Designing a minibinder against a putative endonuclease from Hydrogenispora ethanolica

Target sequence: MIRQNYRCSFGEIDLIAQEAEIWCFIEVKTRRNHYFGFGYEALNGAKKEHLIQSAYNYLQEHQLIDVPFRFDVVSIDFDSKGDFRIKLIKNAFCL

Starting binder, the first reference: MTPDEILAKLAEVAKEATSPEEARAVRQVVGAFAARYNPGMKVDYLDTPEVREIAKRVGFELPPQ

The two are predicted to dock like this:
Amino acid sequence: MIRQNYRCSFGEIDLIAQEAEIWCFIEVKTRRNHYFGFGYEALNGAKKEHLIQSAYNYLQEHQLIDVPFRFDVVSIDFDSKGDFRIKLIKNAFCL
Amino acid sequence: MTPDEILAKLAEVAKEATSPEEARAVRQVVGAFAARYNPGMKVDYLDTPEVREIAKRVGFELPPQ
């Protein structure tokens, strides 16, 4: 079981998942990210760095050595009528 | 409840979230819901009363841990 309310000195991971053997560190964009336009483009350099550091801390603390991992984004997109959909963007960025 | 109905309720709950704890719980349910459309993805959401309440409110059955 993954530790509840996991926090580290460099940030907090929104969601952790596995697809096959790949660990997926997921950032979920809320409606506040909508003000930057499309949600999947909202990660800035500082937020990316915090997510990367949080992921490494998670891997180290759980002794997941040499395991494959990636960073995904779940975004909320709105159409012109205000209806929305949720979308998973795999490999939203690379190291 | 249909996926479209769950999505509409998720949007409503997300707009109404006021506390950091509730906002985090909403993000957990949103992520788990989105992951359902990706076969083979196994999501580890935080199994807290807040996450369960949000899922119940929107009619989304959380995957087993």

All structures and binding outcomes here are computed predictions, with no affinity measurements behind them.

1. Q: What does V30S+D44L+L46K do? Binder V30 rests on target V28 and I86, D44 touches target I2 and pairs its backbone with target I16, and L46 meets target Q4. A: Predicted affinity increases, and this variant becomes the reference. S30 sits against target I76, L44 adds packing on target I16 to the backbone bond, and K46 lies on target F10. Leucine plausibly suits that nonpolar isoleucine better than aspartate does, though no mutation can be credited alone.

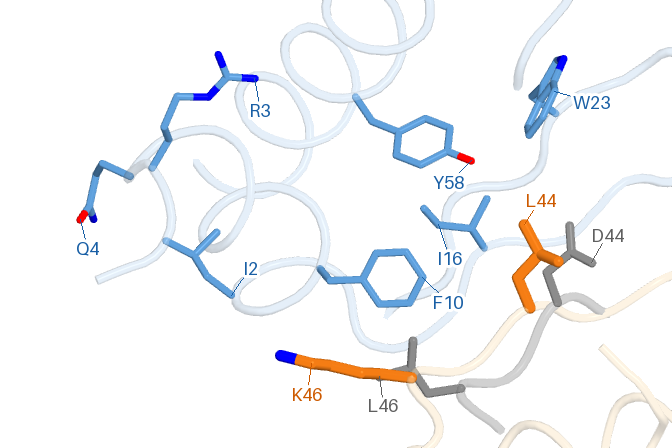
D44L+L46K near target I2, Q4, F10 and I16, with old side chains gray, new ones orange and target residues blue. Each close-up shows one of several predicted models, with close polar atoms joined by dashes; a bond that most other predictions lack is treated as absent in the text.

2. Q: How does L7T+P20A fare? In the binder's first helix, L7 lies against target F84 and I86, while P20, in the second, has no lasting target contact. A: Predicted affinity is higher, so both mutations are carried forward. T7 keeps those partners and adds target R85, and A20 stays out of contact. Binder N38 trades packing on target L88 for a hydrogen bond to target K90, so the benefit may be partly indirect.

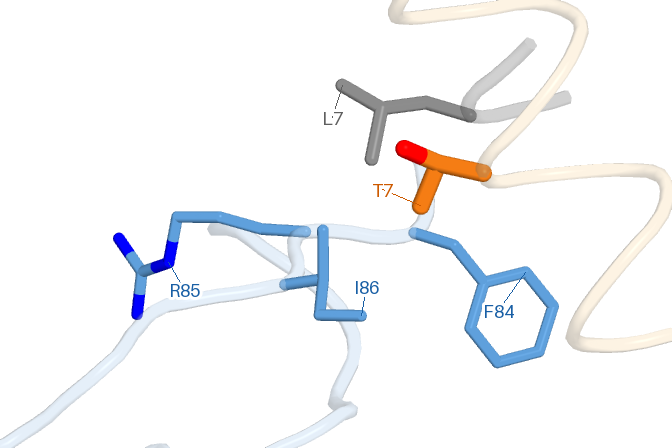
L7T beside target F84, R85 and I86.

3. Q: What follows from R24D+A32I+N38T? Binder R24 now has no stable partner, A32 grazes target L15, and loop residue N38 hydrogen-bonds to target K90. A: The set is predicted to be advantageous and joins the reference. None of the new side chains makes a firm contact, but binder A14 gains target F84, K15 gains target F78, and R27 bonds to the backbone of target V28. The helices may sit better, although the mutated residues' own contacts do not explain the gain.

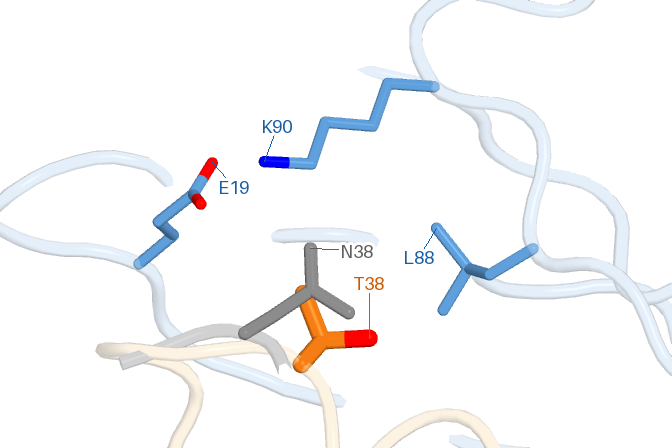
N38T near target E19, L88 and K90.

4. Q: What is the effect of G31S+A35W+L44I? Binder G31 lightly touches target L15, V28 and V74, A35 brushes target L88, and strand residue L44 pairs with target I16. A: Predicted affinity decreases sharply, and the reference stands. S31 presses on target V28 and V74, W35 spreads over a patch including target C24 and I26, and I44 adds target Y58. The binder shifts, suggesting that extra bulk on the second helix displaces it despite the added contacts.

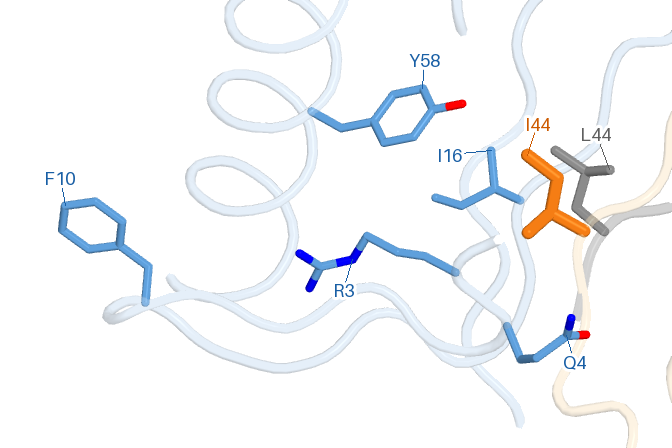
L44I with target F10, I16 and Y58.

5. Q: How does Q28R+G31V+A34V compare? Along the binder's second helix, Q28 hydrogen-bonds to target D14, G31 skims the surface, and A34 rests on target V74. A: Predicted affinity is much lower. R28 forms a salt bridge with target D14, V31 contacts target L15, I26, V28 and V74, and V34 moves to target I86 and L88. Binder R27 loses its bond to the target backbone, perhaps because the branched valines keep the helix from settling closely.

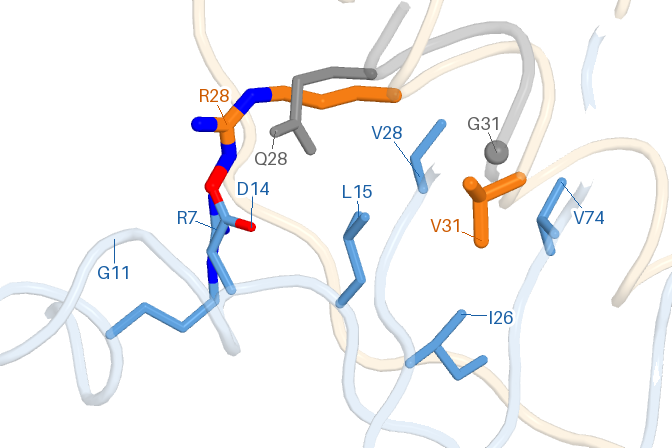
Q28R+G31V among target D14, L15, I26, V28 and V74.

6. Q: What happens with T2S+K42R? Binder T2 has no regular target partner, and K42 pairs backbone to backbone with target Q18. A: Predicted affinity decreases, so neither is kept. R42 retains the pairing and adds a hydrogen bond to the same residue, while binder A14 loses target F84. These small changes offer no clear explanation.

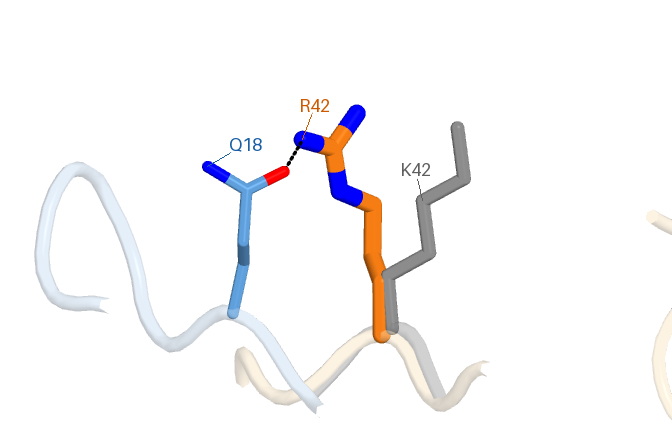
K42R next to target Q18.

7. Q: Where does A14I+F33W+V43I lead? Binder A14, F33 and V43 lie against target F84, I86 and L15, respectively. A: The combination is predicted to be severely damaging. I14 reaches target I76 and F78 as well, but W33 and I43 only graze their partners, and binder S30 loses target I76. All three side chains grow, so the likely problem is shape, even though they remain hydrophobic.

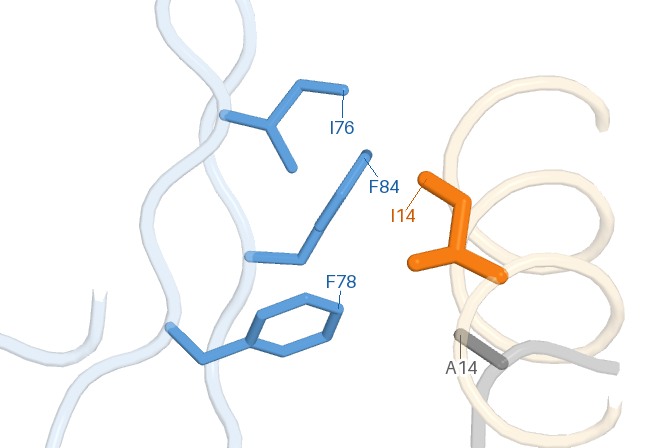
A14I with target I76, F78 and F84.

8. Q: What comes of K15R+L44M+E50M? Binder K15 leans on target F78, L44 on target I16, and E50, in the third helix, has no steady partner. A: Predicted affinity is lower than for the reference. M44 keeps its backbone bond and adds target F10, M50 remains unengaged, and R15 leaves target F78. That loss may outweigh the extra packing.

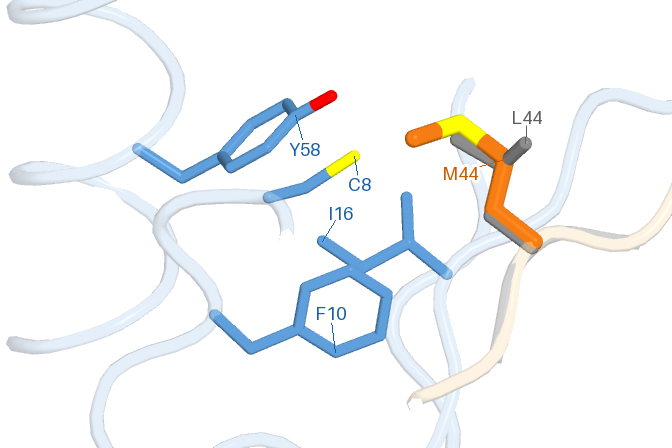
L44M near target F10, I16 and Y58.

9. Q: How does the binder respond to I32Y+M41N+K46F? Its I32 brushes target L15, M41 covers target A17 and L88, and K46 lies on target F10 while bonding to the backbone of target I13. A: Predicted affinity decreases greatly. Y32 stays marginal, N41 makes only faint contact, and F46 moves to target N5 and R7. Asparagine probably cannot replace methionine's long nonpolar chain, and a phenylalanine side chain cannot donate a hydrogen bond.

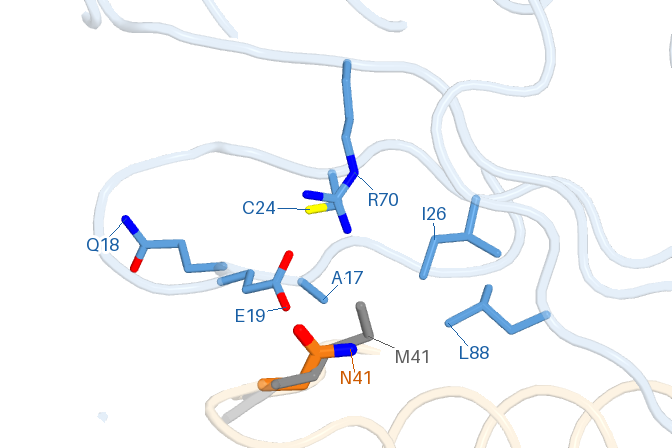
M41N among target A17, Q18, E19 and L88.

10. Q: What does K15R+M41S+K42D bring? Binder K15 touches target F78, M41 touches target A17 and L88, and K42 pairs with the backbone of target Q18. A: Predicted affinity is far lower. R15 holds its contact this time, but S41 loses the packing, D42 loses the backbone bond, and the binder moves. The damage likely arises where the loop enters the strand.

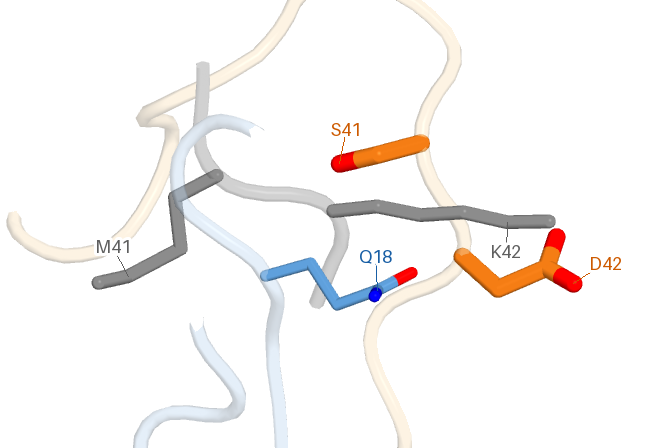
M41S+K42D near target Q18, with the old binder overlaid on the new pose.

11. Q: What is the outcome of A34L+V43R? Binder A34 sits on target V74, and V43 on target L15. A: The pair is predicted to be highly damaging. The binder cannot be placed reliably, so its new contacts are unknown. Crowding by leucine and a charged arginine facing a nonpolar surface are both plausible causes.

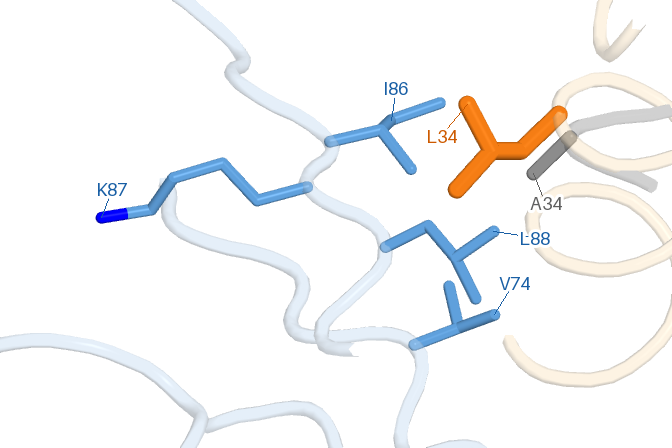
A34L with target V74, I86 and L88.

12. Q: How does G40L+V43Q+L44Q turn out? Binder loop residue G40 skirts target Q18, E19 and A20, while V43 and L44 lie on target L15 and I16. A: Predicted affinity decreases steeply, and no trustworthy bound arrangement emerges. Polar glutamines probably match these hydrophobic partners poorly, and replacing glycine may also strain the loop.

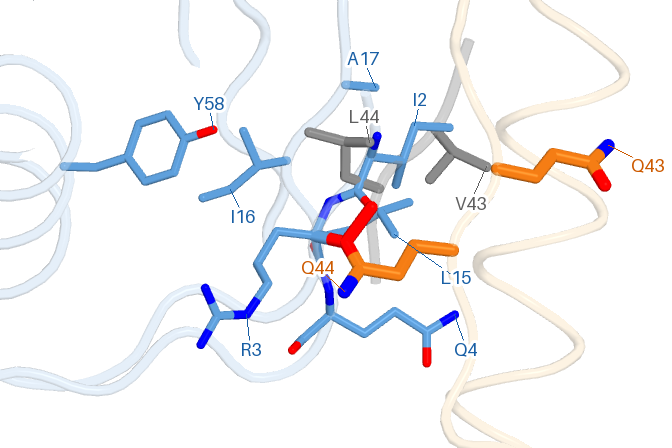
V43Q+L44Q with target L15, I16 and A17.

13. Q: What changes with R27M+M41I+V43L? Binder R27 forms a salt bridge with target D14, and both touches target V28 and bonds to its backbone. Binder M41 meets target A17 and L88, and V43 meets target L15. A: Predicted affinity is much lower. M27 finds a broad patch including target F36 and Y40, I41 turns to target E19, and L43 stays on target L15. The new packing apparently cannot repay the loss of arginine's polar bonds and M41's contacts.

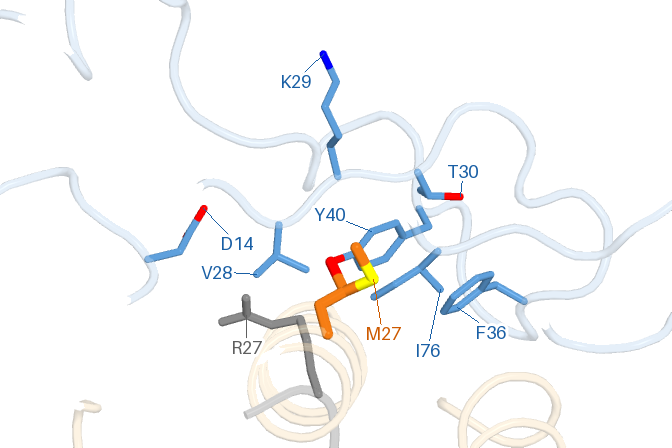
R27M among target D14, V28, F36 and Y40.

14. Q: What does restoring three starting residues, T7L+S30V+K46L, do? Binder T7 grazes target F84, S30 touches target I76, and K46 engages target F10 and I13. A: This is predicted to be strongly damaging. L7 and V30 both reach target I86, but L46 loses lysine's partners, binder F33 leaves target I86, and the binder repositions. Greater hydrophobicity seems a poor substitute for the earlier fit.

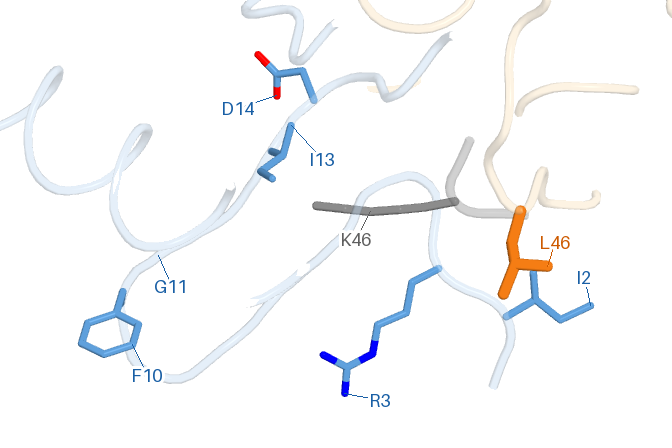
K46L near target I2, R3, F10 and I13.

15. Q: How does K15H+V43L perform? Binder K15 rests against target F78, and V43 against target L15. A: Predicted affinity decreases markedly, and both contacts disappear. Leucine may fit the strand less well than valine, but it keeps target L15 in variant 13, so that loss is not inevitable and histidine may share the blame.

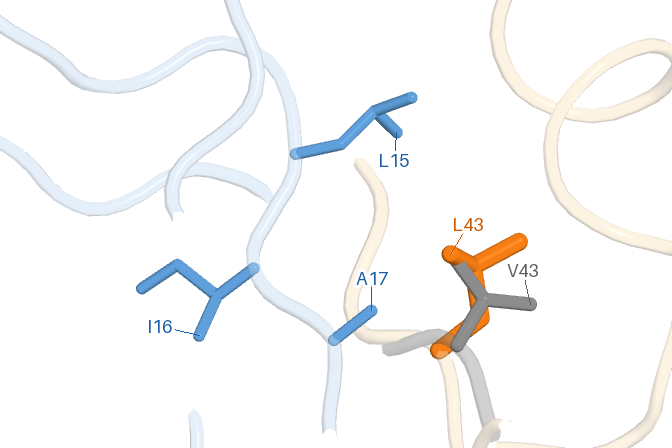
V43L beside target L15, I16 and A17.

16. Q: What results from L10S+K46M? Binder L10 contacts target F84, and K46 contacts target F10 and the backbone of target I13. A: Predicted affinity is far lower. S10 still touches target F84, but binder A14 and K15 lose their aromatic partners, and M46 instead pairs its backbone with target R3. Serine may loosen the first helix's grip, while methionine lacks lysine's hydrogen-bonding amino group.

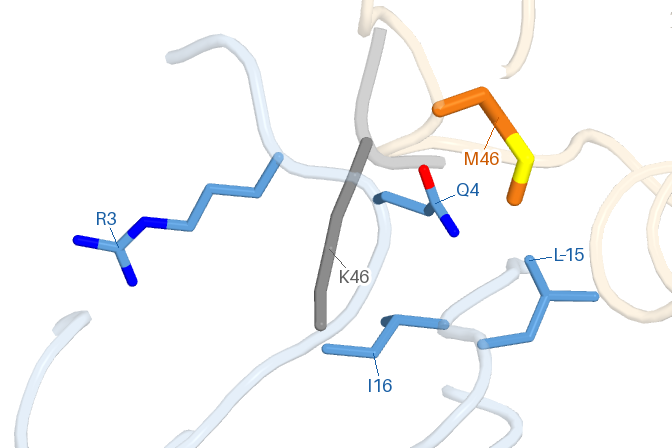
K46M near target R3, Q4, L15 and I16, with the old binder superimposed on the new pose.

17. Q: What about A14M+R27L? Binder A14 meets target F84, and R27 engages target D14 and V28. A: The variant is predicted to be damaging and is set aside. M14 switches to target F78, and L27 to target I76. As in variant 13, a nonpolar residue at binder position 27 forfeits the salt bridge, which probably contributes.

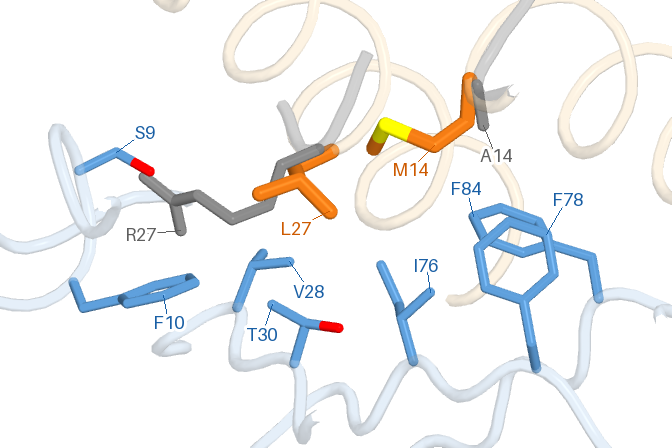
A14M+R27L with target V28, I76, F78 and F84.

18. Q: How does A14Y+Q28R+A35W fare? Binder A14 touches target F84, Q28 hydrogen-bonds to target D14, and A35 just reaches target L88. A: Predicted affinity decreases sharply. Y14 adds target T30 and F78, R28 forms salt bridges with target E12 and D14, and W35 covers a patch including target I26 and L88. As in variant 4, the binder shifts and its M41 loses target L88, suggesting that tryptophan competes for that space.

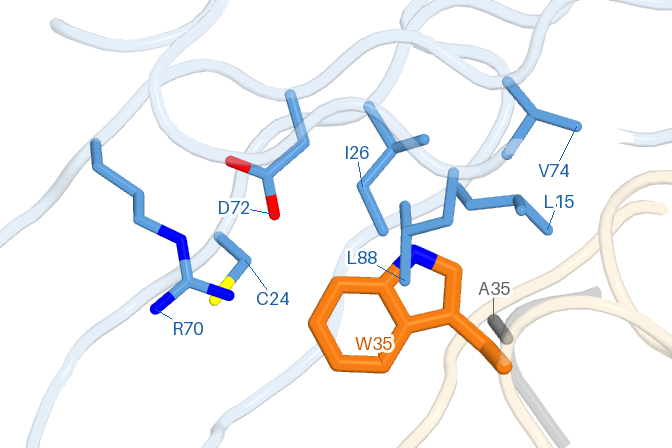
A35W among target C24, I26, D72 and L88.

The best design is variant 3, which combines L7T+P20A+R24D+V30S+A32I+N38T+D44L+L46K. Its predicted affinity is much higher than the starting binder's, and its interface is modelled with confidence.

Final sequence: MTPDEITAKLAEVAKEATSAEEADAVRQVSGIFAARYTPGMKVLYKDTPEVREIAKRVGFELPPQ

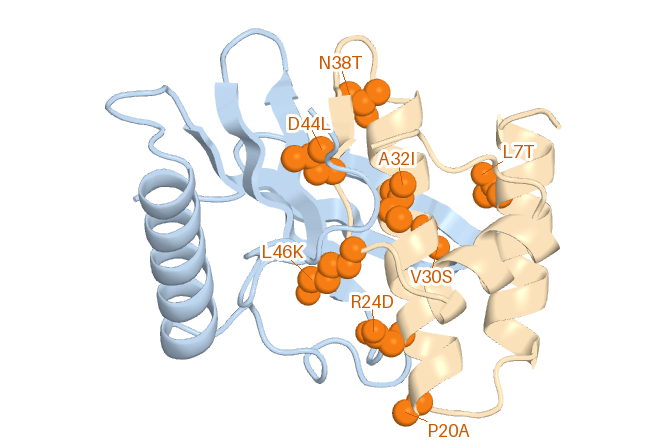
The whole final complex, with the target pale blue, the binder pale orange and side chains that differ from the start as orange spheres.

The predictions favor a binder whose strand pairs with the target backbone, through binder positions 42 and 44 to target Q18 and I16. Around that pairing they favor a flexible nonpolar M41 on target A17 and L88, a compact V43 on target L15, a hydrophobic L44, and a long, hydrogen-bonding K46 for target F10 and I13.

On the second helix, they favor positively charged R27 and polar Q28 facing target D14, small residues at 30, 31, 34 and 35, and aromatic F33 on target I86. On the first, binder L10, A11 and A14 gather around target F84, while K15 lies on target F78.

Because every variant changes several residues, these preferences are inferences. They argue against enlarging the small helix residues that face the target, replacing M41 or V43, and making R27 or K46 nonpolar. Added contacts repeatedly accompany lower predicted affinity when existing ones are lost along the way.